A nanobody against a Sphingomonas CopC domain

The starting design is a nanobody modelled against a CopC domain-containing protein from Sphingomonas, where it sits on a patch made mostly of loops and rich in methionine, proline and lysine. All structures and binding effects described here are computed, and none has been measured.

Target sequence: MRRLILSSAAAMLIAAPAFAHPDLVSSTPAADATVAPTNRVEITFSDKLTAQSVGATLEMVDMPGMRMAAPMKMKAATSVSTDGMTLIATTSKPLPKGTYKLTYHVASADTHGVDGDLAFTVQ

Starting nanobody: DVQLQASGGGSVQAGGSLRLSCVASQNISDLGVVGWYRQVPGSQRERVALIVLEDIDYAGSVEGRFTISRDNAKNSIYLQMNNLKPEDSAVYYCRAMNRGDYWGQGTQVTVSS

Modelled complex:
Amino acid sequence: MRRLILSSAAAMLIAAPAFAHPDLVSSTPAADATVAPTNRVEITFSDKLTAQSVGATLEMVDMPGMRMAAPMKMKAATSVSTDGMTLIATTSKPLPKGTYKLTYHVASADTHGVDGDLAFTVQ
Amino acid sequence: DVQLQASGGGSVQAGGSLRLSCVASQNISDLGVVGWYRQVPGSQRERVALIVLEDIDYAGSVEGRFTISRDNAKNSIYLQMNNLKPEDSAVYYCRAMNRGDYWGQGTQVTVSS
């Protein structure tokens, strides 16, 4: 009886015909948050990521007291956490004061890629 | 407070070169942003060149002609300006930013045709 119930529940869970996209669950910094200097941005997703199919670009889009004509690309290393659920971007030193945007591309094993972005402020 | 002293301005003919220097009163190795800005009377101060952590950004009008650098051992920020044009004439200011935001007093660059 337990095996038949689990098979029926698994069939109901498997019966979803659409491919699942990895959805953003949480991030550090949180979206639109103001944080102290940090060298690390983390985004946790609803599904395991394919490490070979992830990428991120970190840009400084504004800084205090002076308008920037265009966003400035920042050198950042991209990796995936050991449990496969978190995209990690790191810089060599804590980010200076400014407004930042992380643009990312992630994929899970059974989907094509999903693009997104995360904005935050360092002060 | 970090105090910045800019120097190296002067008058040159078009096609000439100048090297600006900015000396900081304290160690600058942990400053996250250093850069050069310029201002023509009656206009807003504009970005010329920045070093943000390990990344360098130039205004399009100076790219390929100007080179920003820093020497942390000398607490100094430099701007090498080559192939100068009359439109490069301005007061040049250095800036450093980390927790505070500090500006030098400026140095005049005048390029004649």

Numbering runs sequentially along each chain and follows no antibody scheme. In the nanobody's CDR1, Ser29 makes a backbone hydrogen bond to target Lys93, and Val33 lies against target Met63 and Pro96. CDR2 covers the target's Met72, Met74, Lys75 and the stretch from Ser92 to Pro96, largely through Val52, Leu53, Glu54 and Asp55. CDR3 reaches target Met63, Pro64 and Lys97, while framework residues Tyr37, Arg45 and Trp103 gather around target Met66. Mutations are always in the nanobody, and each mutant is compared with the best design so far.

R95P, at the base of CDR3, decreases predicted affinity. The arginine hydrogen bonds to the backbone of target Pro64, whereas proline makes no lasting contact. Other contacts loosen too, including the bond from nanobody Ser29 to target Lys93. Proline has no hydrogen to donate and restricts the backbone, and either property could be responsible.

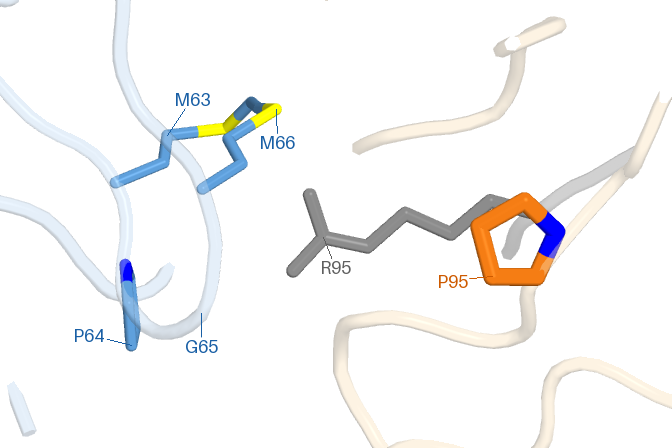
R95P beside target Pro64 and Met66, with the old side chain in gray, the new one in orange and target residues in blue. Dashes in these pictures mark polar contacts in a single prediction; some don't hold up in repeat predictions, and the text doesn't count them.

With M97K, also in CDR3, predicted affinity decreases sharply. The methionine rests against target Met63, Pro64 and Lys97, but the lysine mutant cannot be placed reliably on the target. A compact charged group may be hard to accommodate on this largely nonpolar surface.

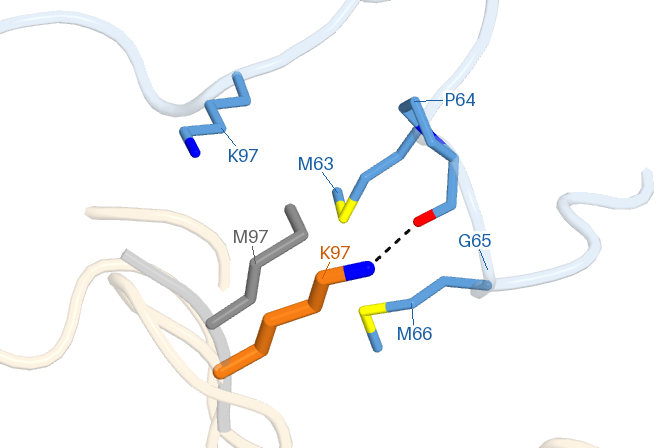
M97K with target Met63, Pro64, Met66 and Lys97.

I56V in CDR2 leaves predicted affinity essentially unchanged. Isoleucine only grazes target Met72, and valine does the same, so the missing carbon seems to have contributed little. The starting design remains the best so far.

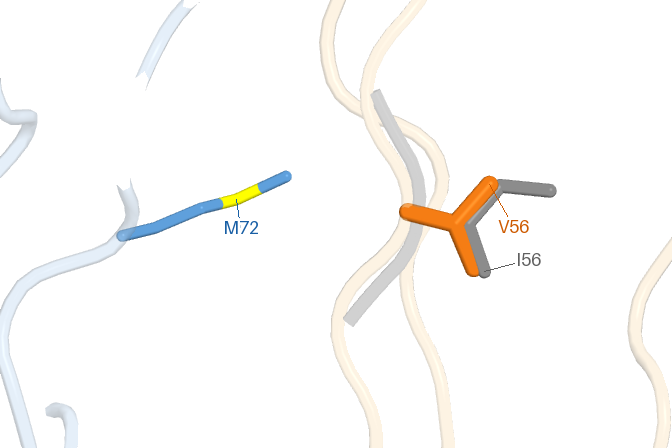
I56V and target Met72.

Predicted affinity also holds steady with D30N in CDR1. Neither aspartate nor asparagine keeps a consistent contact with the target, which probably explains why removing the charge matters so little. The mutation is not kept.

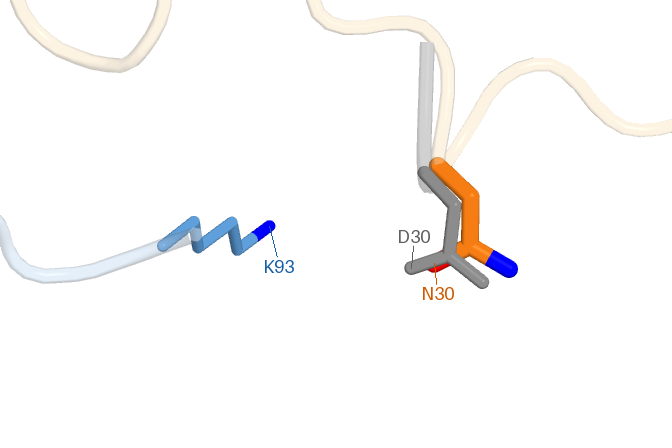
D30N and target Lys93.

L50R, at the start of CDR2, brings a large decrease in predicted affinity. Leucine makes only glancing contact with target Met63, and with arginine there is no dependable model of the complex. A long, charged side chain may fit poorly so close to the target's methionines.

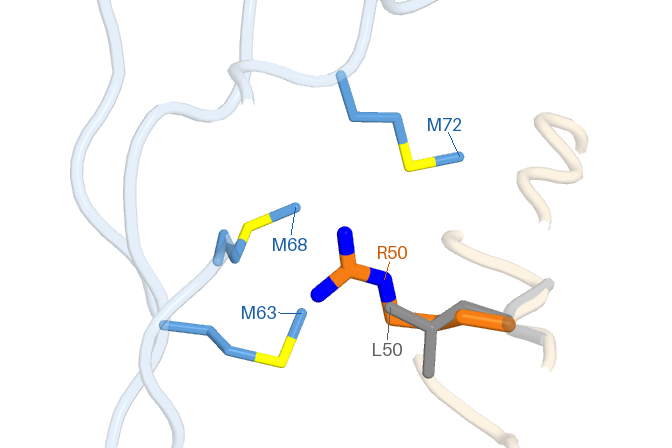
L50R laid onto the earlier design's pose, with target Met63, Met68 and Met72.

The CDR2 mutation D55E makes no appreciable difference to predicted affinity. Like aspartate, glutamate lies against target Met74 and Lys75 and hydrogen bonds to the backbone of the latter. Around target Met66, nanobody Arg47 and Leu50 take over from Arg45 and Trp103, and nanobody Gln44 gains a bond to target Arg67. These exchanges appear to balance, and Asp55 stays.

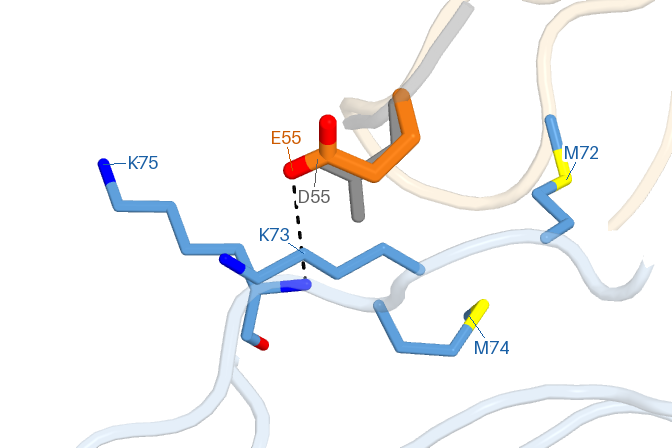
D55E with target Met74 and Lys75.

For L50W, predicted affinity decreases. In place of leucine's light contact with target Met63, the tryptophan mutant yields no trustworthy binding arrangement. Since both a charged and an aromatic replacement lose ground, the position may be sensitive to size and shape as well as charge.

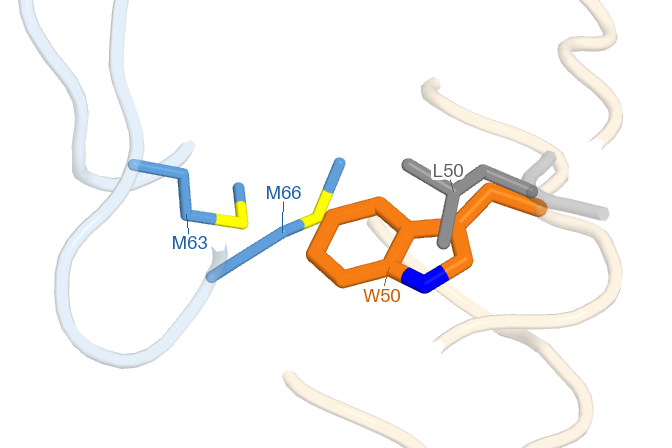
L50W with target Met63 and Met66.

M97R leaves predicted affinity about where it was. Arginine gives up methionine's packing against target Met63, Pro64 and Lys97, but hydrogen bonds to the Pro64 backbone and leans on target Met66. Nanobody Arg95 loses its own bond to that backbone, and Arg45 and Trp103 leave target Met66. Positive charge alone therefore cannot explain the lysine result; arginine's broad, flat tip may find compensation that lysine cannot. The mutation is not carried forward.

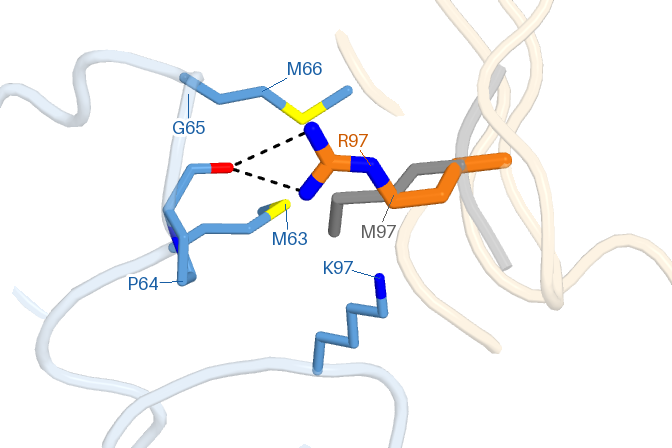
M97R with target Met63, Pro64, Met66 and Lys97.

M97Y increases predicted affinity. Tyrosine keeps methionine's packing against target Pro64 and Lys97 and adds a hydrogen bond to the Lys97 backbone. It no longer rests on target Met63, which nanobody Leu50 now contacts, and nanobody Glu54 loses its bond to target Ser92. A ring with a hydroxyl plausibly suits a nonpolar surface edged by exposed backbone. This mutant becomes the best design so far.

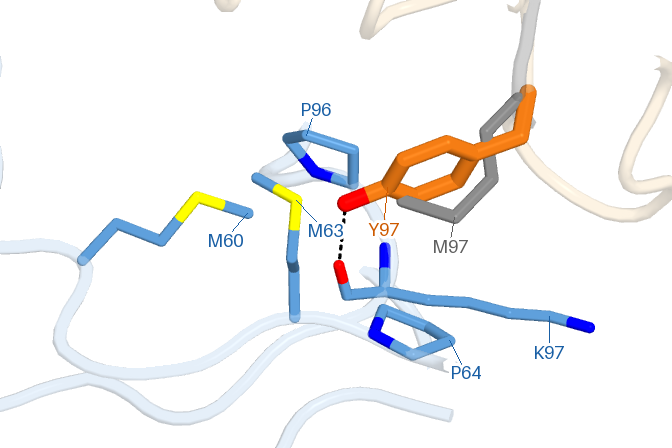
M97Y with target Met63, Pro64, Pro96 and Lys97.

Adding N98G, next along CDR3, produces a large increase in predicted affinity. Asparagine only brushes target Pro96 and Lys97, while glycine forms a hydrogen bond with Lys97 from one main chain to the other. Having no side chain probably lets the loop approach more closely or bend more freely.

The nanobody also shifts on the target. Its Val33 and Leu53 leave target Pro96 and pick up target Met72 and Thr91, respectively, its Leu50 draws back from target Met63, and its Glu54 forms a salt bridge with target Lys75. The gain may reflect this whole rearrangement. The best design so far now carries M97Y and N98G.

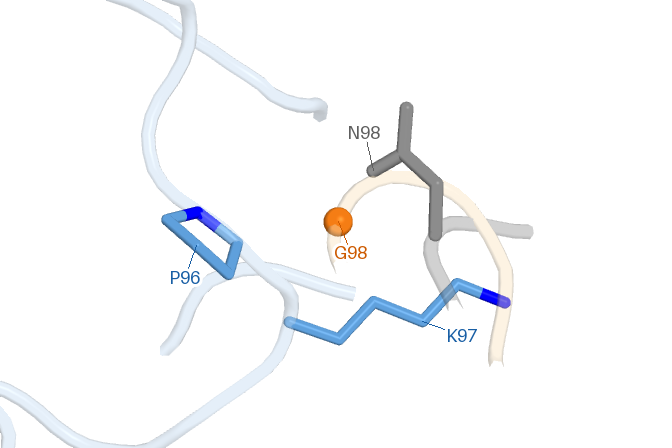
N98G with target Pro96 and Lys97.

On this background, L50M decreases predicted affinity steeply. Leucine now just skims target Met72, whereas methionine settles against target Met63 and the pose moves. Nanobody Val33 and Leu53 return to target Pro96, giving up Met72 and Thr91, and nanobody Ser29 loses its bond to target Lys93. Every replacement tried here reaches farther than leucine, which suggests that space is limited.

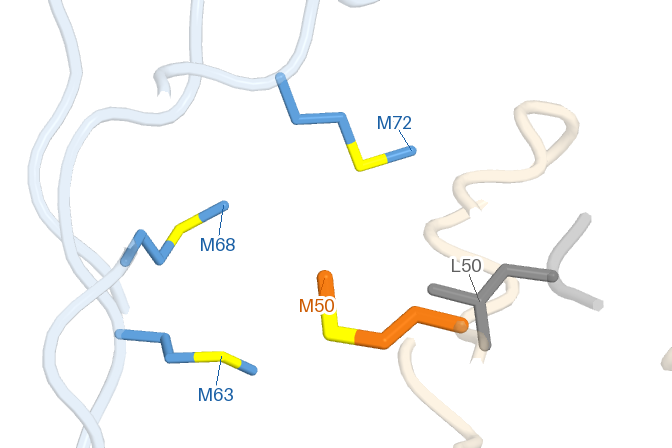
L50M with target Met63, Met68 and Met72.

Predicted affinity decreases with L31F in CDR1. Both side chains make only marginal contact with target Lys93, but nanobody Leu53 loses its packing there and nanobody Gly98 loses its main-chain bond to target Lys97. The cost looks indirect, perhaps because the larger ring disturbs the neighbouring loops.

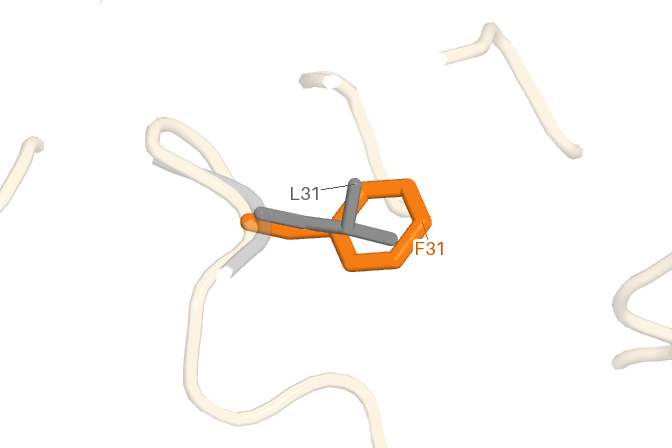
L31F, with no target residue close enough to be drawn.

R99D in CDR3 causes a large decrease in predicted affinity. Arginine and aspartate both hydrogen bond to target Lys97 through their own backbone, and the other contacts persist, so the contacts do not explain this result. An acid near a lysine might have looked attractive, but no salt bridge appears.

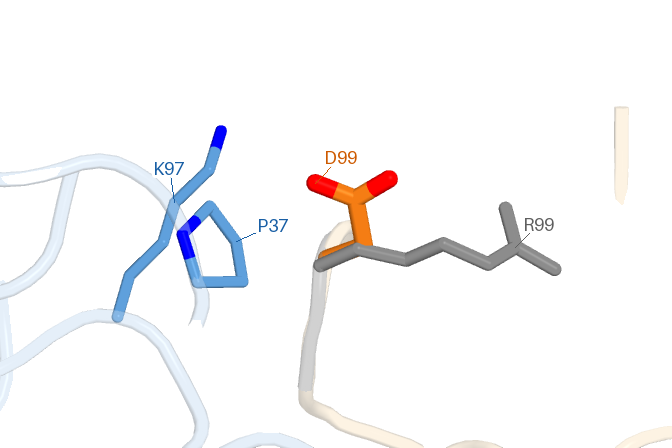
R99D with target Pro37 and Lys97.

With Y97S, predicted affinity decreases markedly. In the current pose, tyrosine lies against target Met63, Pro96 and Lys97 and bonds to the Lys97 backbone; the serine mutant has no reliable placement. Serine retains a hydroxyl, but presumably lacks both the reach to position it and the surface to cover this patch.

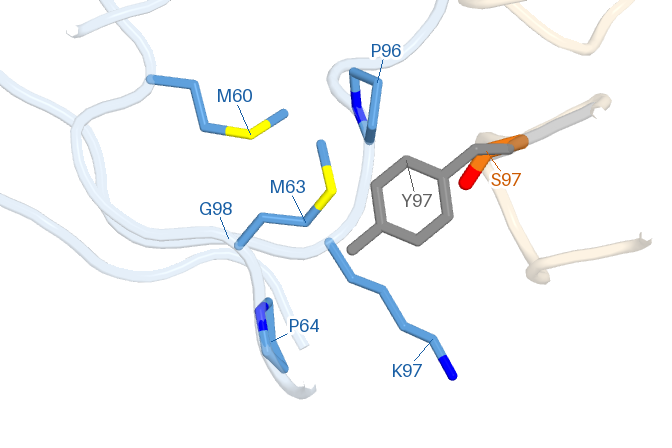
Y97S laid onto the earlier design's pose, with target Met63, Pro96 and Lys97.

G98P decreases predicted affinity by a wide margin. Proline rests against target Pro96 and Lys97 and still makes a backbone hydrogen bond to Lys97, but glycine's bond between the main chains is gone. The pose shifts, returning nanobody Val33 and Leu53 to target Pro96 and Leu50 to target Met63, much as with asparagine. Even moving nanobody Arg70 away from the like charge of target Lys93 does not compensate. Both comparisons suggest that a side chain here obstructs the preferred fit.

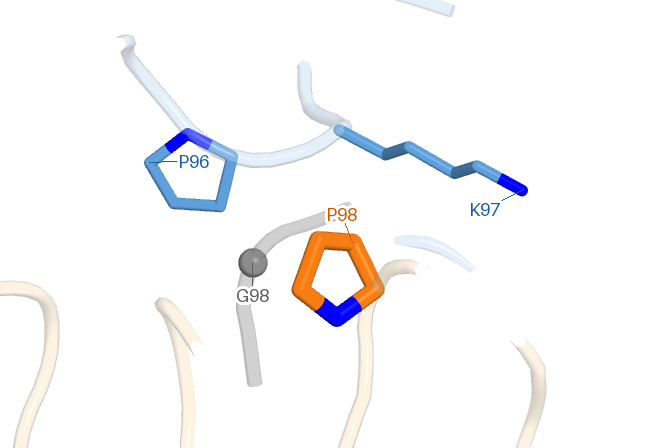
G98P with target Pro96 and Lys97.

Y97W decreases predicted affinity. Tryptophan spreads over target Met60, Met63, Pro64 and Pro96, but loses tyrosine's packing and hydrogen bond at target Lys97. Nanobody Glu54 also gives up its salt bridge with target Lys75 and lies against target Ser92 instead. The extra nonpolar contact apparently does not repay the lost polar interactions, so tyrosine stays.

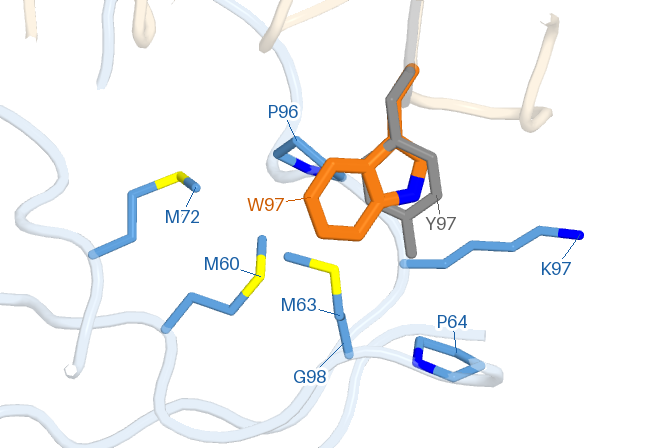
Y97W with target Met60, Met63, Pro64, Pro96 and Lys97.

The best design overall carries M97Y and N98G. Its predicted affinity is far higher than that of the starting design, and its interface is modelled with confidence.

Final nanobody: DVQLQASGGGSVQAGGSLRLSCVASQNISDLGVVGWYRQVPGSQRERVALIVLEDIDYAGSVEGRFTISRDNAKNSIYLQMNNLKPEDSAVYYCRAYGRGDYWGQGTQVTVSS

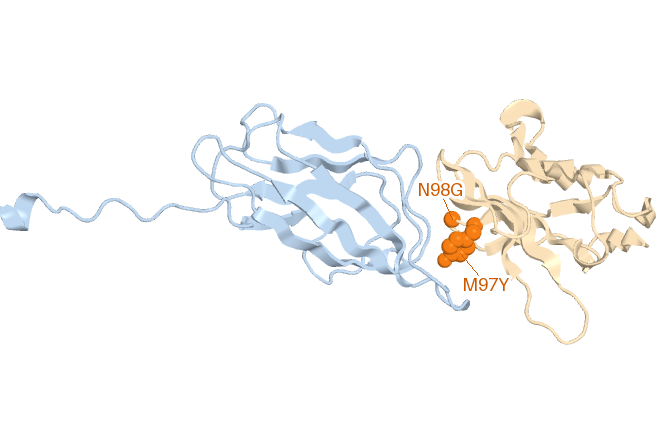
The final complex, with the target in pale blue, the nanobody in pale orange and the changed positions, M97Y and N98G, as orange spheres.

The predictions favor a binder that covers this target's methionines and prolines while hydrogen bonding to the backbone at its Lys97. In the nanobody, that means tyrosine at 97, for both packing and a hydrogen bond, and glycine at 98, for close main-chain contact. At 97, methionine and arginine are weaker options, tryptophan falls short of tyrosine, and lysine and serine do very poorly. At 98, asparagine and proline are both strongly disfavored relative to glycine.

The rest of the modelled interface uses nonpolar Val33, Val52 and Leu53 around target Met72 and Met74, aromatic Tyr37 and Trp103 against target Met66, and acidic Glu54 and Asp55 at target Lys75. Nanobody Ser29 and Gln44 add hydrogen bonds to target Lys93 and Arg67, respectively. Of these positions only 55 was varied, and it accepts either acid. The conservative changes at nanobody positions 30 and 56 are likewise neutral.

The predictions also favor keeping the nanobody's Arg95 and Arg99 over proline and aspartate, respectively, and avoiding longer or bulkier side chains at its Leu31 and Leu50. Those leucines hardly contact the target, yet replacing them lowers predicted affinity, so a light contact is not necessarily room to add more.